# Reshaping a minibinder for the G domain of Obg

The target is the OBG-type G domain of the GTPase Obg from Mycoplasma mycoides subsp. mycoides SC: ADVGFVGLPNAGKSTLLRAISNSKPVVADYPFTTITPQLGVARTKNNDTFIVADLPGLIQGASLGKGLGHQFLKHIERCLVICHIIDASGNFGSEDIIKNYELIRNELKTYNLNLEKRAEIIVLNKMDLDEAQLNLLDEKIINYFKNKKVIQISGLKKENIDQLLFMIYEELK

The starting design is a 77-residue minibinder: GAEFFRKVIRVMVRLVKRARHAKEQIEAGSKNIKEYKEDYRIVRIMLRVLLRILKRLAKRDPAYKEPYEIVKKVLSQ

Modelled complex:
Amino acid sequence: ADVGFVGLPNAGKSTLLRAISNSKPVVADYPFTTITPQLGVARTKNNDTFIVADLPGLIQGASLGKGLGHQFLKHIERCLVICHIIDASGNFGSEDIIKNYELIRNELKTYNLNLEKRAEIIVLNKMDLDEAQLNLLDEKIINYFKNKKVIQISGLKKENIDQLLFMIYEELK
Amino acid sequence: GAEFFRKVIRVMVRLVKRARHAKEQIEAGSKNIKEYKEDYRIVRIMLRVLLRILKRLAKRDPAYKEPYEIVKKVLSQ
Repeated sequence: ADVGFVGLPNAGKSTLLRAISNSKPVVADYPFTTITPQLGVARTKNNDTFIVADLPGLIQGASLGKGLGHQFLKHIERCLVICHIIDASGNFGSEDIIKNYELIRNELKTYNLNLEKRAEIIVLNKMDLDEAQLNLLDEKIINYFKNKKVIQISGLKKENIDQLLFMIYEELK
Repeated sequence: GAEFFRKVIRVMVRLVKRARHAKEQIEAGSKNIKEYKEDYRIVRIMLRVLLRILKRLAKRDPAYKEPYEIVKKVLSQ
């Protein structure tokens, strides 16, 4: 995989992966023995392509032992960019957005796979919601993310997805 | 609910204060006038986003009508 997607369960990661790959993930039929990596193909408007994956799924697969885990580890090692999907609507404002971001960042460190050192694109999702728009008017949020690569999208409404794909491709070059 | 309303008011107050401060510094001929002009431009963009949100909220809840008018007035200046 070229790009790994991470985020808390409610961040909208699955919706976004479906929107950018225009294909359904392959669901593995082999509980207890084999998990097939769920990979998708993304295409920019300029017809550049790259492979996207659900990074937690790859990490879970890597724990299966030498034979099966090795395939998943190879996908993780090739993953040059992390797309961190965040629900920008939060529950009570800017503190939840920053806390949720840091929770995932700390989790990435625990895997000991150098994932926290990879290039990161922060994807502020659910921007079709008023709560998300309001949260991004908060100076605390603006200041926290000002030196990071950030993009605002709506996976549900498919807003700004083309720009996300261009941004990802630029990071992969 | 009541928590969301309080959050809207908190954001409004912060942005209005920021806009007024920047405008005051510009009018006083502050040494940092270029920085205050850029800040004023940015905060007015933020206020326009807030105004759009307030317009939708006020259609459903009269409590948002006064905040809407406040932001509208600030932007008219």

The site spans target residues Asp130 to Ile142 and a loop around Gly93, mixing hydrophobic and acidic side chains. From binder helix 1, Phe4, Lys7, Val8 and Val11 gather around target Leu134, and Lys7 hydrogen-bonds to target Asn135. From helix 2, Met46, Val49 and Leu50 meet target Leu137, Ile53 lies against target Asp130, Gln133 and Leu134, and Arg56 forms a salt bridge with Asp130.

All structures and mutation effects here come from computation, not measurement. Each candidate mutates the template, the best binder so far.

## E3R/R52P

Q: What follows from reversing a charge in helix 1 and putting proline in helix 2?

A: Predicted binding is essentially unchanged, so the template stays. Arg3 only grazes target Phe92, as Glu3 does. Pro52 gives up a marginal contact with target Gln133, and binder Ile53 leaves target Leu134. Proline often disturbs helices, but this pair shows no clear net cost.

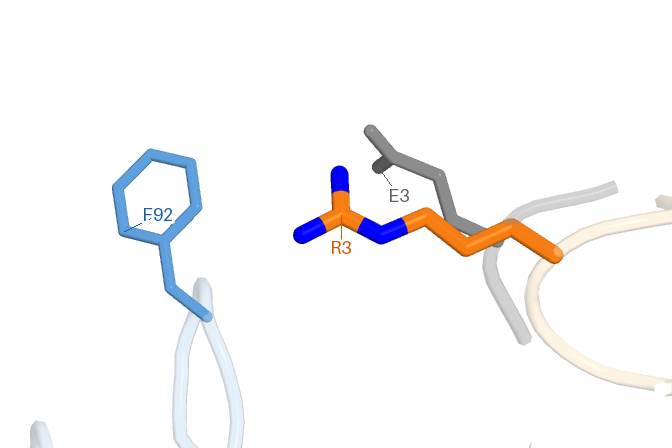
E3R beside target Phe92, with the old side chain in gray, the new one in orange and the target in blue. Dashes in these pictures mark polar contacts in a single prediction; only those that persist from model to model count as bonds in the text.

## K7Y/M46Y/L50Y

Q: How does the interface respond to three tyrosines?

A: The predicted loss is large. In the template these positions reach target Gly93, Leu134, Asn135, Leu137 and Ile142, but the candidate cannot be placed reliably. The rings may be too bulky, though none can be blamed individually.

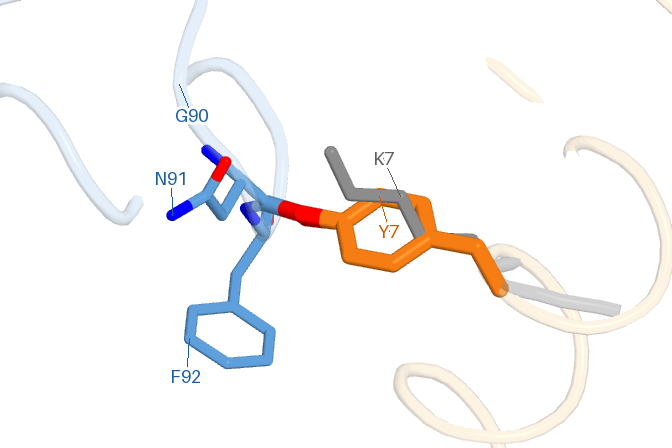
K7Y with target Gly90, Asn91 and Phe92, the old binder overlaid on the new pose.

## V8F/L15F/I53R

Q: What do two phenylalanines and an arginine do?

A: They are predicted to diminish binding sharply. The template's Val8 and Ile53 both touch target Leu134, while Leu15 skims target Leu137. With the mutations, no dependable pose emerges. Crowding and a charge at a hydrophobic contact are both plausible causes.

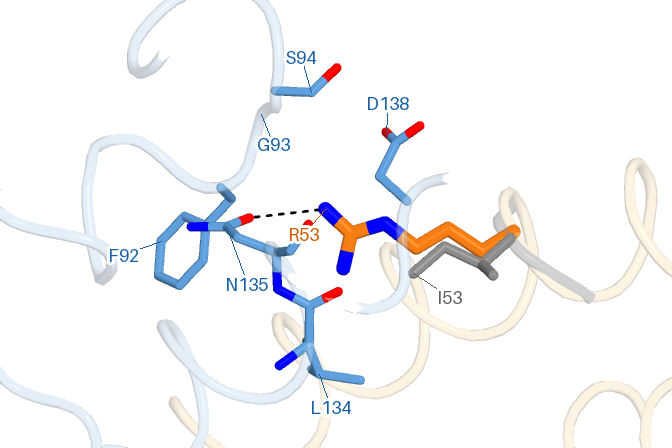
I53R near target Phe92, Leu134, Asn135 and Asp138, with the old binder superimposed on the new pose.

## R18N/V43Y/V49Q

Q: Two valines become larger and more polar, and an arginine becomes asparagine. How does this candidate fare?

A: It comes out far ahead in the prediction and becomes the template. Tyr43 rests against target Glu139, whereas Val43 has no stable partner. Gln49 keeps the contact with target Leu137, and Asn18 stays at the fringe of Glu139.

Elsewhere, binder Phe4 gains target Asp130, and binder Lys7 gains target Glu131 and a hydrogen bond to the backbone of target Asn91. Binder Ile53 loses target Asp130 and Leu134. The tyrosine may help by widening the interface, but its effect is not isolated.

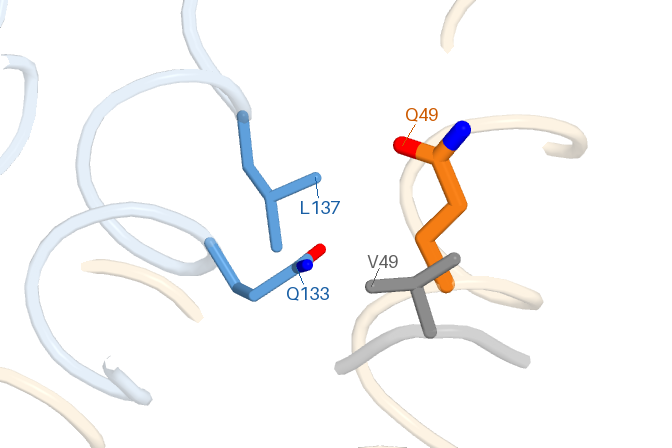
V49Q beside target Gln133 and Leu137.

## Q25N/I42M

Q: What comes of a shorter amide at 25 and methionine at 42?

A: Predicted binding is improved, and both mutations carry forward. Ile42 hardly reaches target Ile142, but the longer, flexible Met42 settles against both it and target Glu139. Position 25 has no steady contact either way, making methionine the likelier contributor.

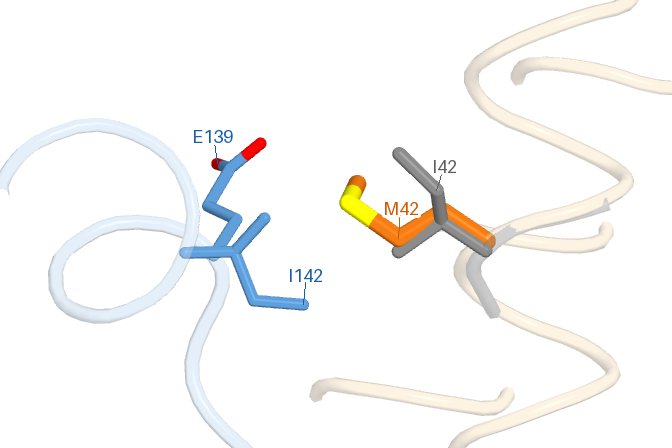
I42M with target Glu139 and Ile142.

## K23R/M46L/I53L

Q: Do three conservative swaps change anything?

A: They bring a predicted gain, giving a new template. Ile53 touches only target Gln133, while Leu53 also reaches Asp130 and Leu134. Leu46 keeps target Leu137 and Ile142 but drops methionine's contacts with Asp138 and Glu139, and binder Tyr43 loses a hydrogen bond to Glu139. Position 23 remains off the interface. A better fit at 53 may outweigh the lost contacts.

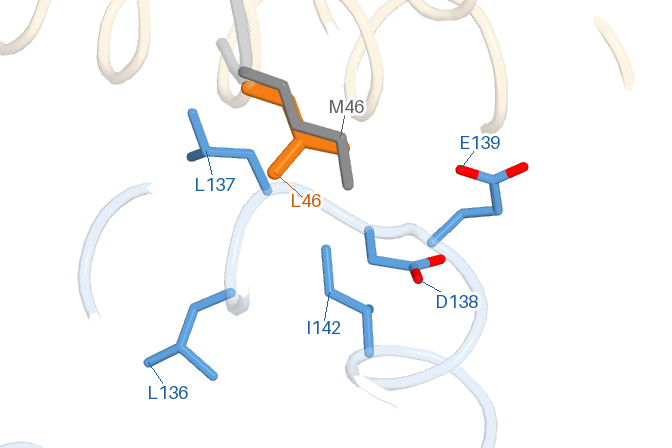
M46L among target Leu136 to Glu139 and Ile142.

## N18K/L50W

Q: What is the effect of lysine at 18 with tryptophan at 50?

A: Predicted binding is greatly reduced. Asn18 is peripheral in the template, whereas Leu50 sits against target Leu137. The candidate's placement is uncertain, perhaps because the broad indole cannot fit where leucine does.

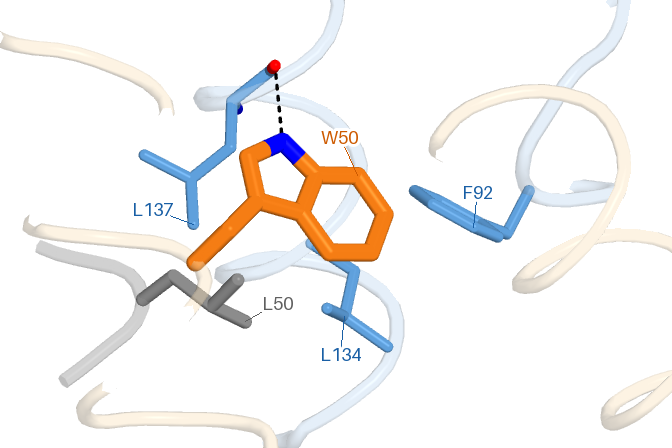
L50W with target Phe92, Leu134 and Leu137.

## F4L/Q49K

Q: What if Phe4 shrinks to leucine and position 49 takes a positive charge?

A: The candidate falls far behind in the prediction, and its pose changes. Phe4 covers target Asp130, Glu131 and Leu134, but Leu4 merely brushes target Leu137 and Ile142. Position 49 leaves Leu137 for target Phe92 and Leu134, hydrogen-bonding to the Phe92 backbone and target Asn135. These new bonds apparently do not make up for the original arrangement.

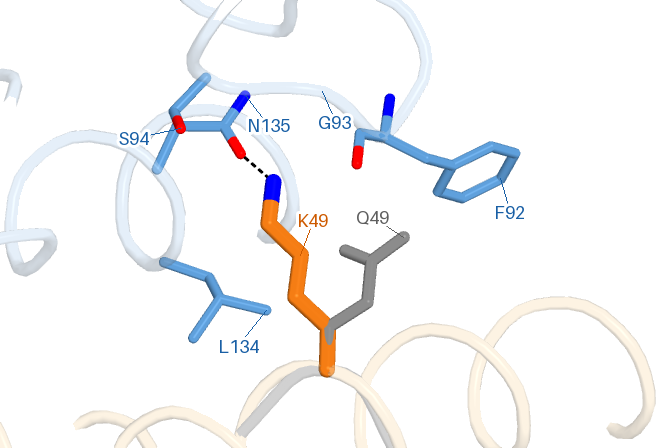
Q49K with target Phe92, Leu134 and Asn135, the old binder laid over the new pose.

## V11I/N18K/R60N

Q: How does a larger residue at 11 fare when a charge is added at 18 and removed at 60?

A: The result is a predicted loss. Ile11 touches target Leu134 just as valine does. Lys18 gains a salt bridge with target Glu139, to which binder Tyr43 now hydrogen-bonds, but Asn60 forfeits the salt bridge with target Asp130. Binder Leu53 also leaves Asp130, and binder Lys7 loses its bond to target Asn91. The lost contacts seem to matter more than the new ones.

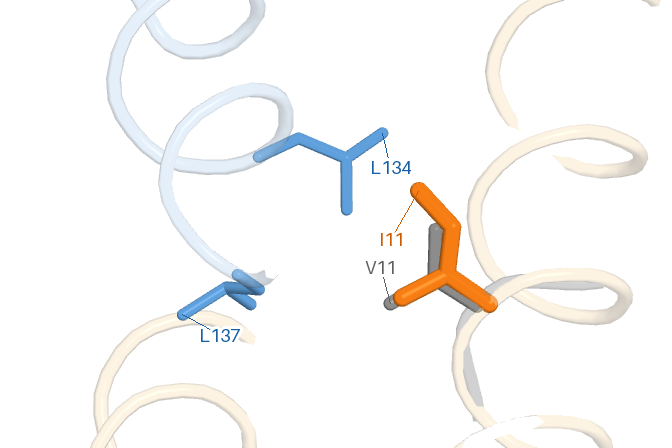
V11I beside target Leu134 and Leu137.

## Q49F/L50F

Q: What happens with adjacent phenylalanines in helix 2?

A: Predicted binding drops steeply. Gln49 and Leu50 both lean on target Leu137, and with rings in their place there is no trustworthy pose. Shape may count for more here than added hydrophobic surface.

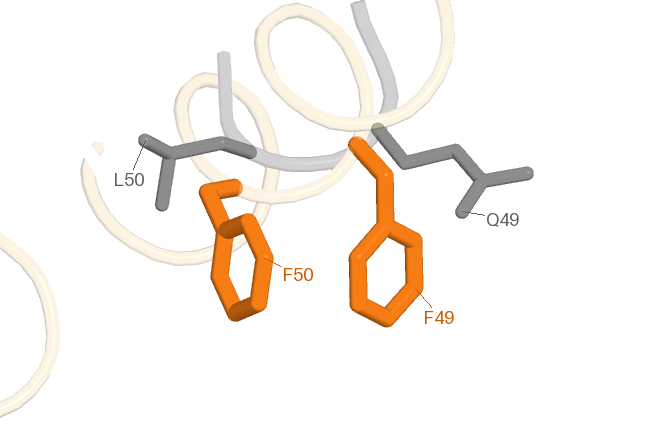
Q49F/L50F, with the old binder overlaid on the new pose and no target residue near enough to draw.

## F4Y/Q49I

Q: Position 4 gains a hydroxyl and position 49 turns hydrophobic. What is the outcome?

A: It is a large predicted loss. Tyr4 keeps phenylalanine's partners and adds a hydrogen bond to the backbone of target Asp130, while Ile49 still meets target Leu137. Binder Asn18, Tyr43 and Leu46 gain interactions with target Glu139. However, binder Lys7 loses target Leu134 and Asn135, and Leu46 loses target Ile142. The mutated residues' own contacts do not explain the result, though these indirect losses might.

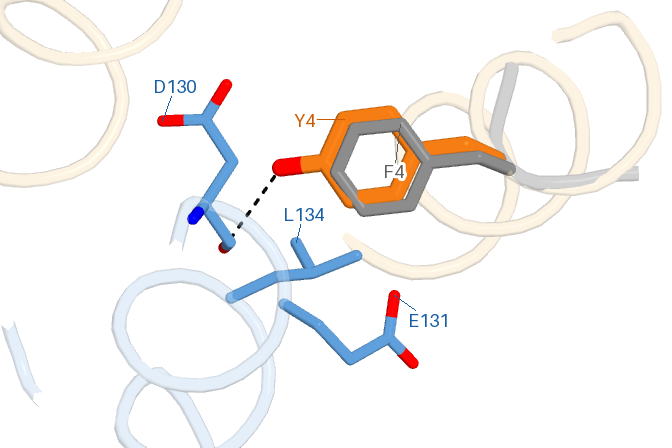
F4Y with target Asp130, Glu131 and Leu134.

## L15I/L46Y/R56H

Q: How do isoleucine at 15, tyrosine at 46 and histidine at 56 compare with the template?

A: Together they are predicted to diminish binding greatly. Tyr46 keeps target Ile142 but loses Leu137, His56 replaces the salt bridge to target Asp130 with a hydrogen bond, and position 15 stays marginal. Binder Phe4 and Lys7 pick up target Phe92, with Lys7 leaving target Asn91, Leu134 and Asn135. This suggests that helix 1 shifts on the target.

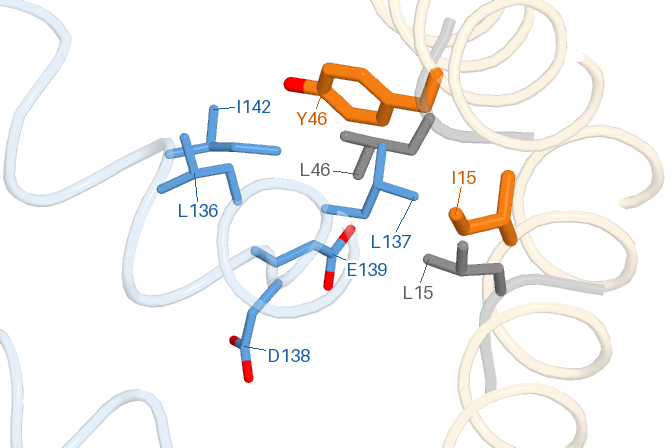
L46Y and L15I with target Leu136 to Glu139 and Ile142.

## M42I/L46I/L53E

Q: What do two isoleucines and a glutamate do in helix 2?

A: They leave the candidate far behind in the prediction, with no reliable placement. The replaced residues together span the target from Asp130 to Ile142. Glu53 may be repelled by target Asp130, and Ile42 reverses a mutation from an earlier gain, but these effects cannot be separated.

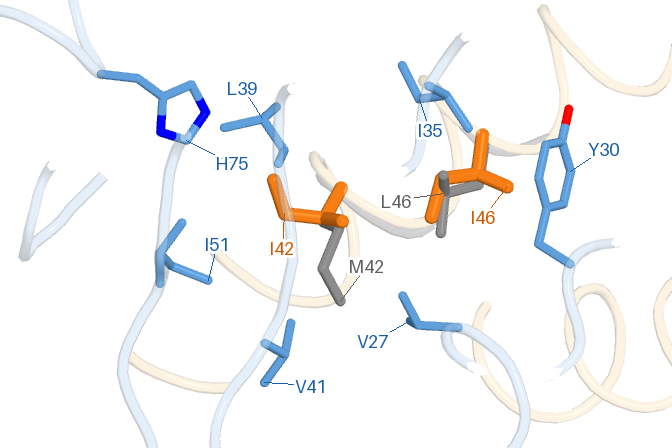
L46I and M42I with target residues including Tyr30, Ile35 and Leu39, the old binder superimposed on the new pose.

## K7H/N18T/R60H

Q: What if histidines replace two long basic residues and threonine takes position 18?

A: Predicted binding is much reduced. His7 lies against target Phe92 instead of reaching Asn91, Leu134 and Asn135, and His60 loses the salt bridge to target Asp130. Thr18 hydrogen-bonds to target Glu139, but binder Arg14 and Met42 lose that partner, and Arg14 also releases the backbone of target Leu137. New packing by binder Arg10 and Val11 does not compensate. Histidine, shorter and mostly neutral, probably substitutes poorly for lysine and arginine here.

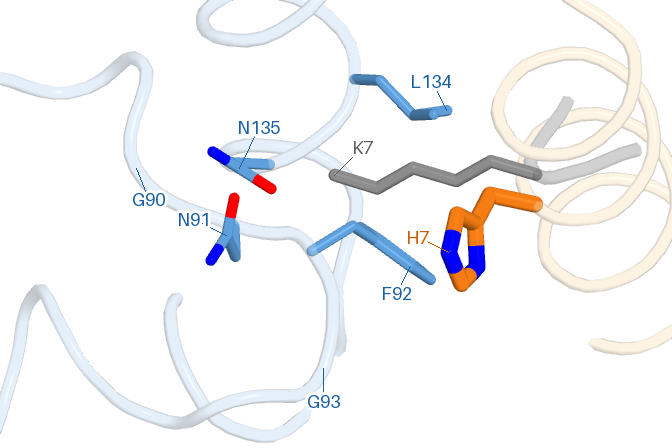
K7H with target Gly90 to Gly93, Leu134 and Asn135.

## M42F/Q49M

Q: Where do phenylalanine at 42 and methionine at 49 leave the design?

A: The prediction puts it far behind the template. Phe42 retains target Glu139 and Ile142, and Met49 retains target Leu137, so local contacts offer no explanation. Binder Val11, Tyr43 and Leu57 gain interactions, but binder Lys7 loses target Asn91, Leu134 and Asn135, which may be the costlier change.

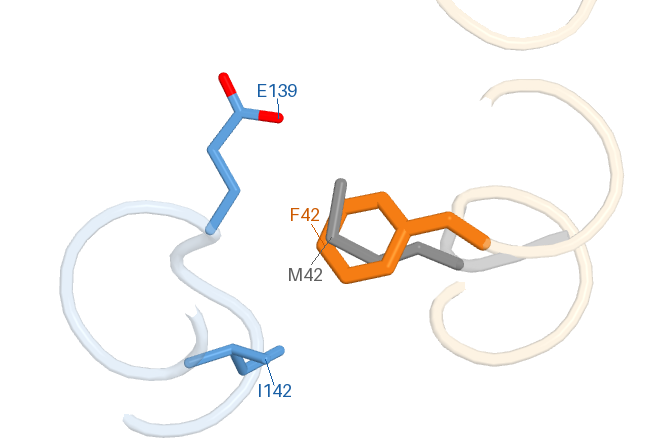
M42F beside target Glu139 and Ile142.

## Y43V/L46E

Q: What results from restoring valine at 43 and placing glutamate at 46?

A: A large predicted loss follows. Val43 lacks tyrosine's contact with target Glu139, and Glu46 keeps target Ile142 but loses Leu137. Binder Val11 and Arg14 gain some packing, while Lys7 again loses its partners. A carboxylate probably suits this hydrophobic patch poorly, especially beside target Asp138 and Glu139.

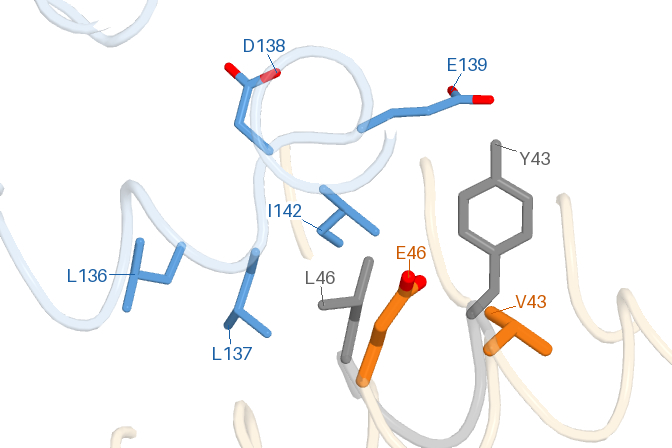
L46E and Y43V with target Leu136 to Glu139 and Ile142.

## The resulting design

The best design carries R18N/K23R/Q25N/I42M/V43Y/M46L/V49Q/I53L: GAEFFRKVIRVMVRLVKNARHARENIEAGSKNIKEYKEDYRMYRILLRQLLRLLKRLAKRDPAYKEPYEIVKKVLSQ

Its predicted binding is greatly improved over the start, and its interface is modelled with confidence.

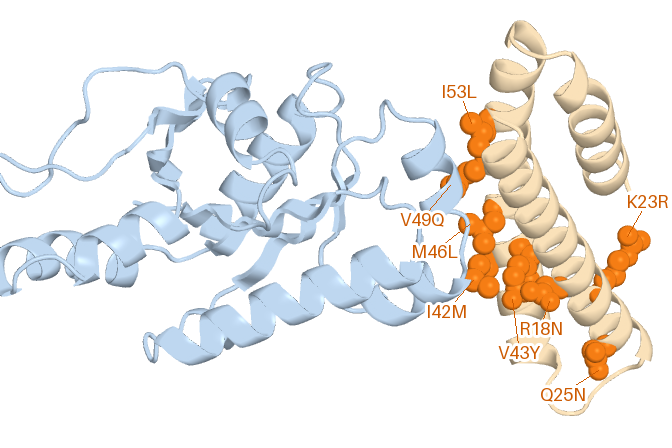
The whole final complex, with the target pale blue, the binder pale orange and the mutated side chains as orange spheres.

## What this target wants from a binder

The predictions favor closely fitted cover for the target's hydrophobic residues. Binder Phe4, Val8, Val11 and Leu53 surround target Leu134, while binder Leu46, Leu50 and the neutral, polar Gln49 meet target Leu137. Flexible Met42 and aromatic Tyr43 extend the binder to target Glu139, with Met42 also reaching target Ile142.

Around this core, they favor long basic side chains. Binder Arg56 and Arg60 pair with target Asp130, and binder Arg14 pairs with target Glu139. Binder Lys7 links target Asn91, Leu134 and Asn135, and its contacts fall away in several large predicted losses even when it is not mutated.

The predictions disfavor candidates with aromatic rings at binder positions 7, 8, 42, 46 or 50, or charges at 46, 49 or 53. Every candidate replacing Gln49 also falls far behind. Since mutations always come in groups, these are patterns and not isolated effects. Across them, an extra hydrogen bond or salt bridge at the edge brings no predicted gain when established contacts are given up with it.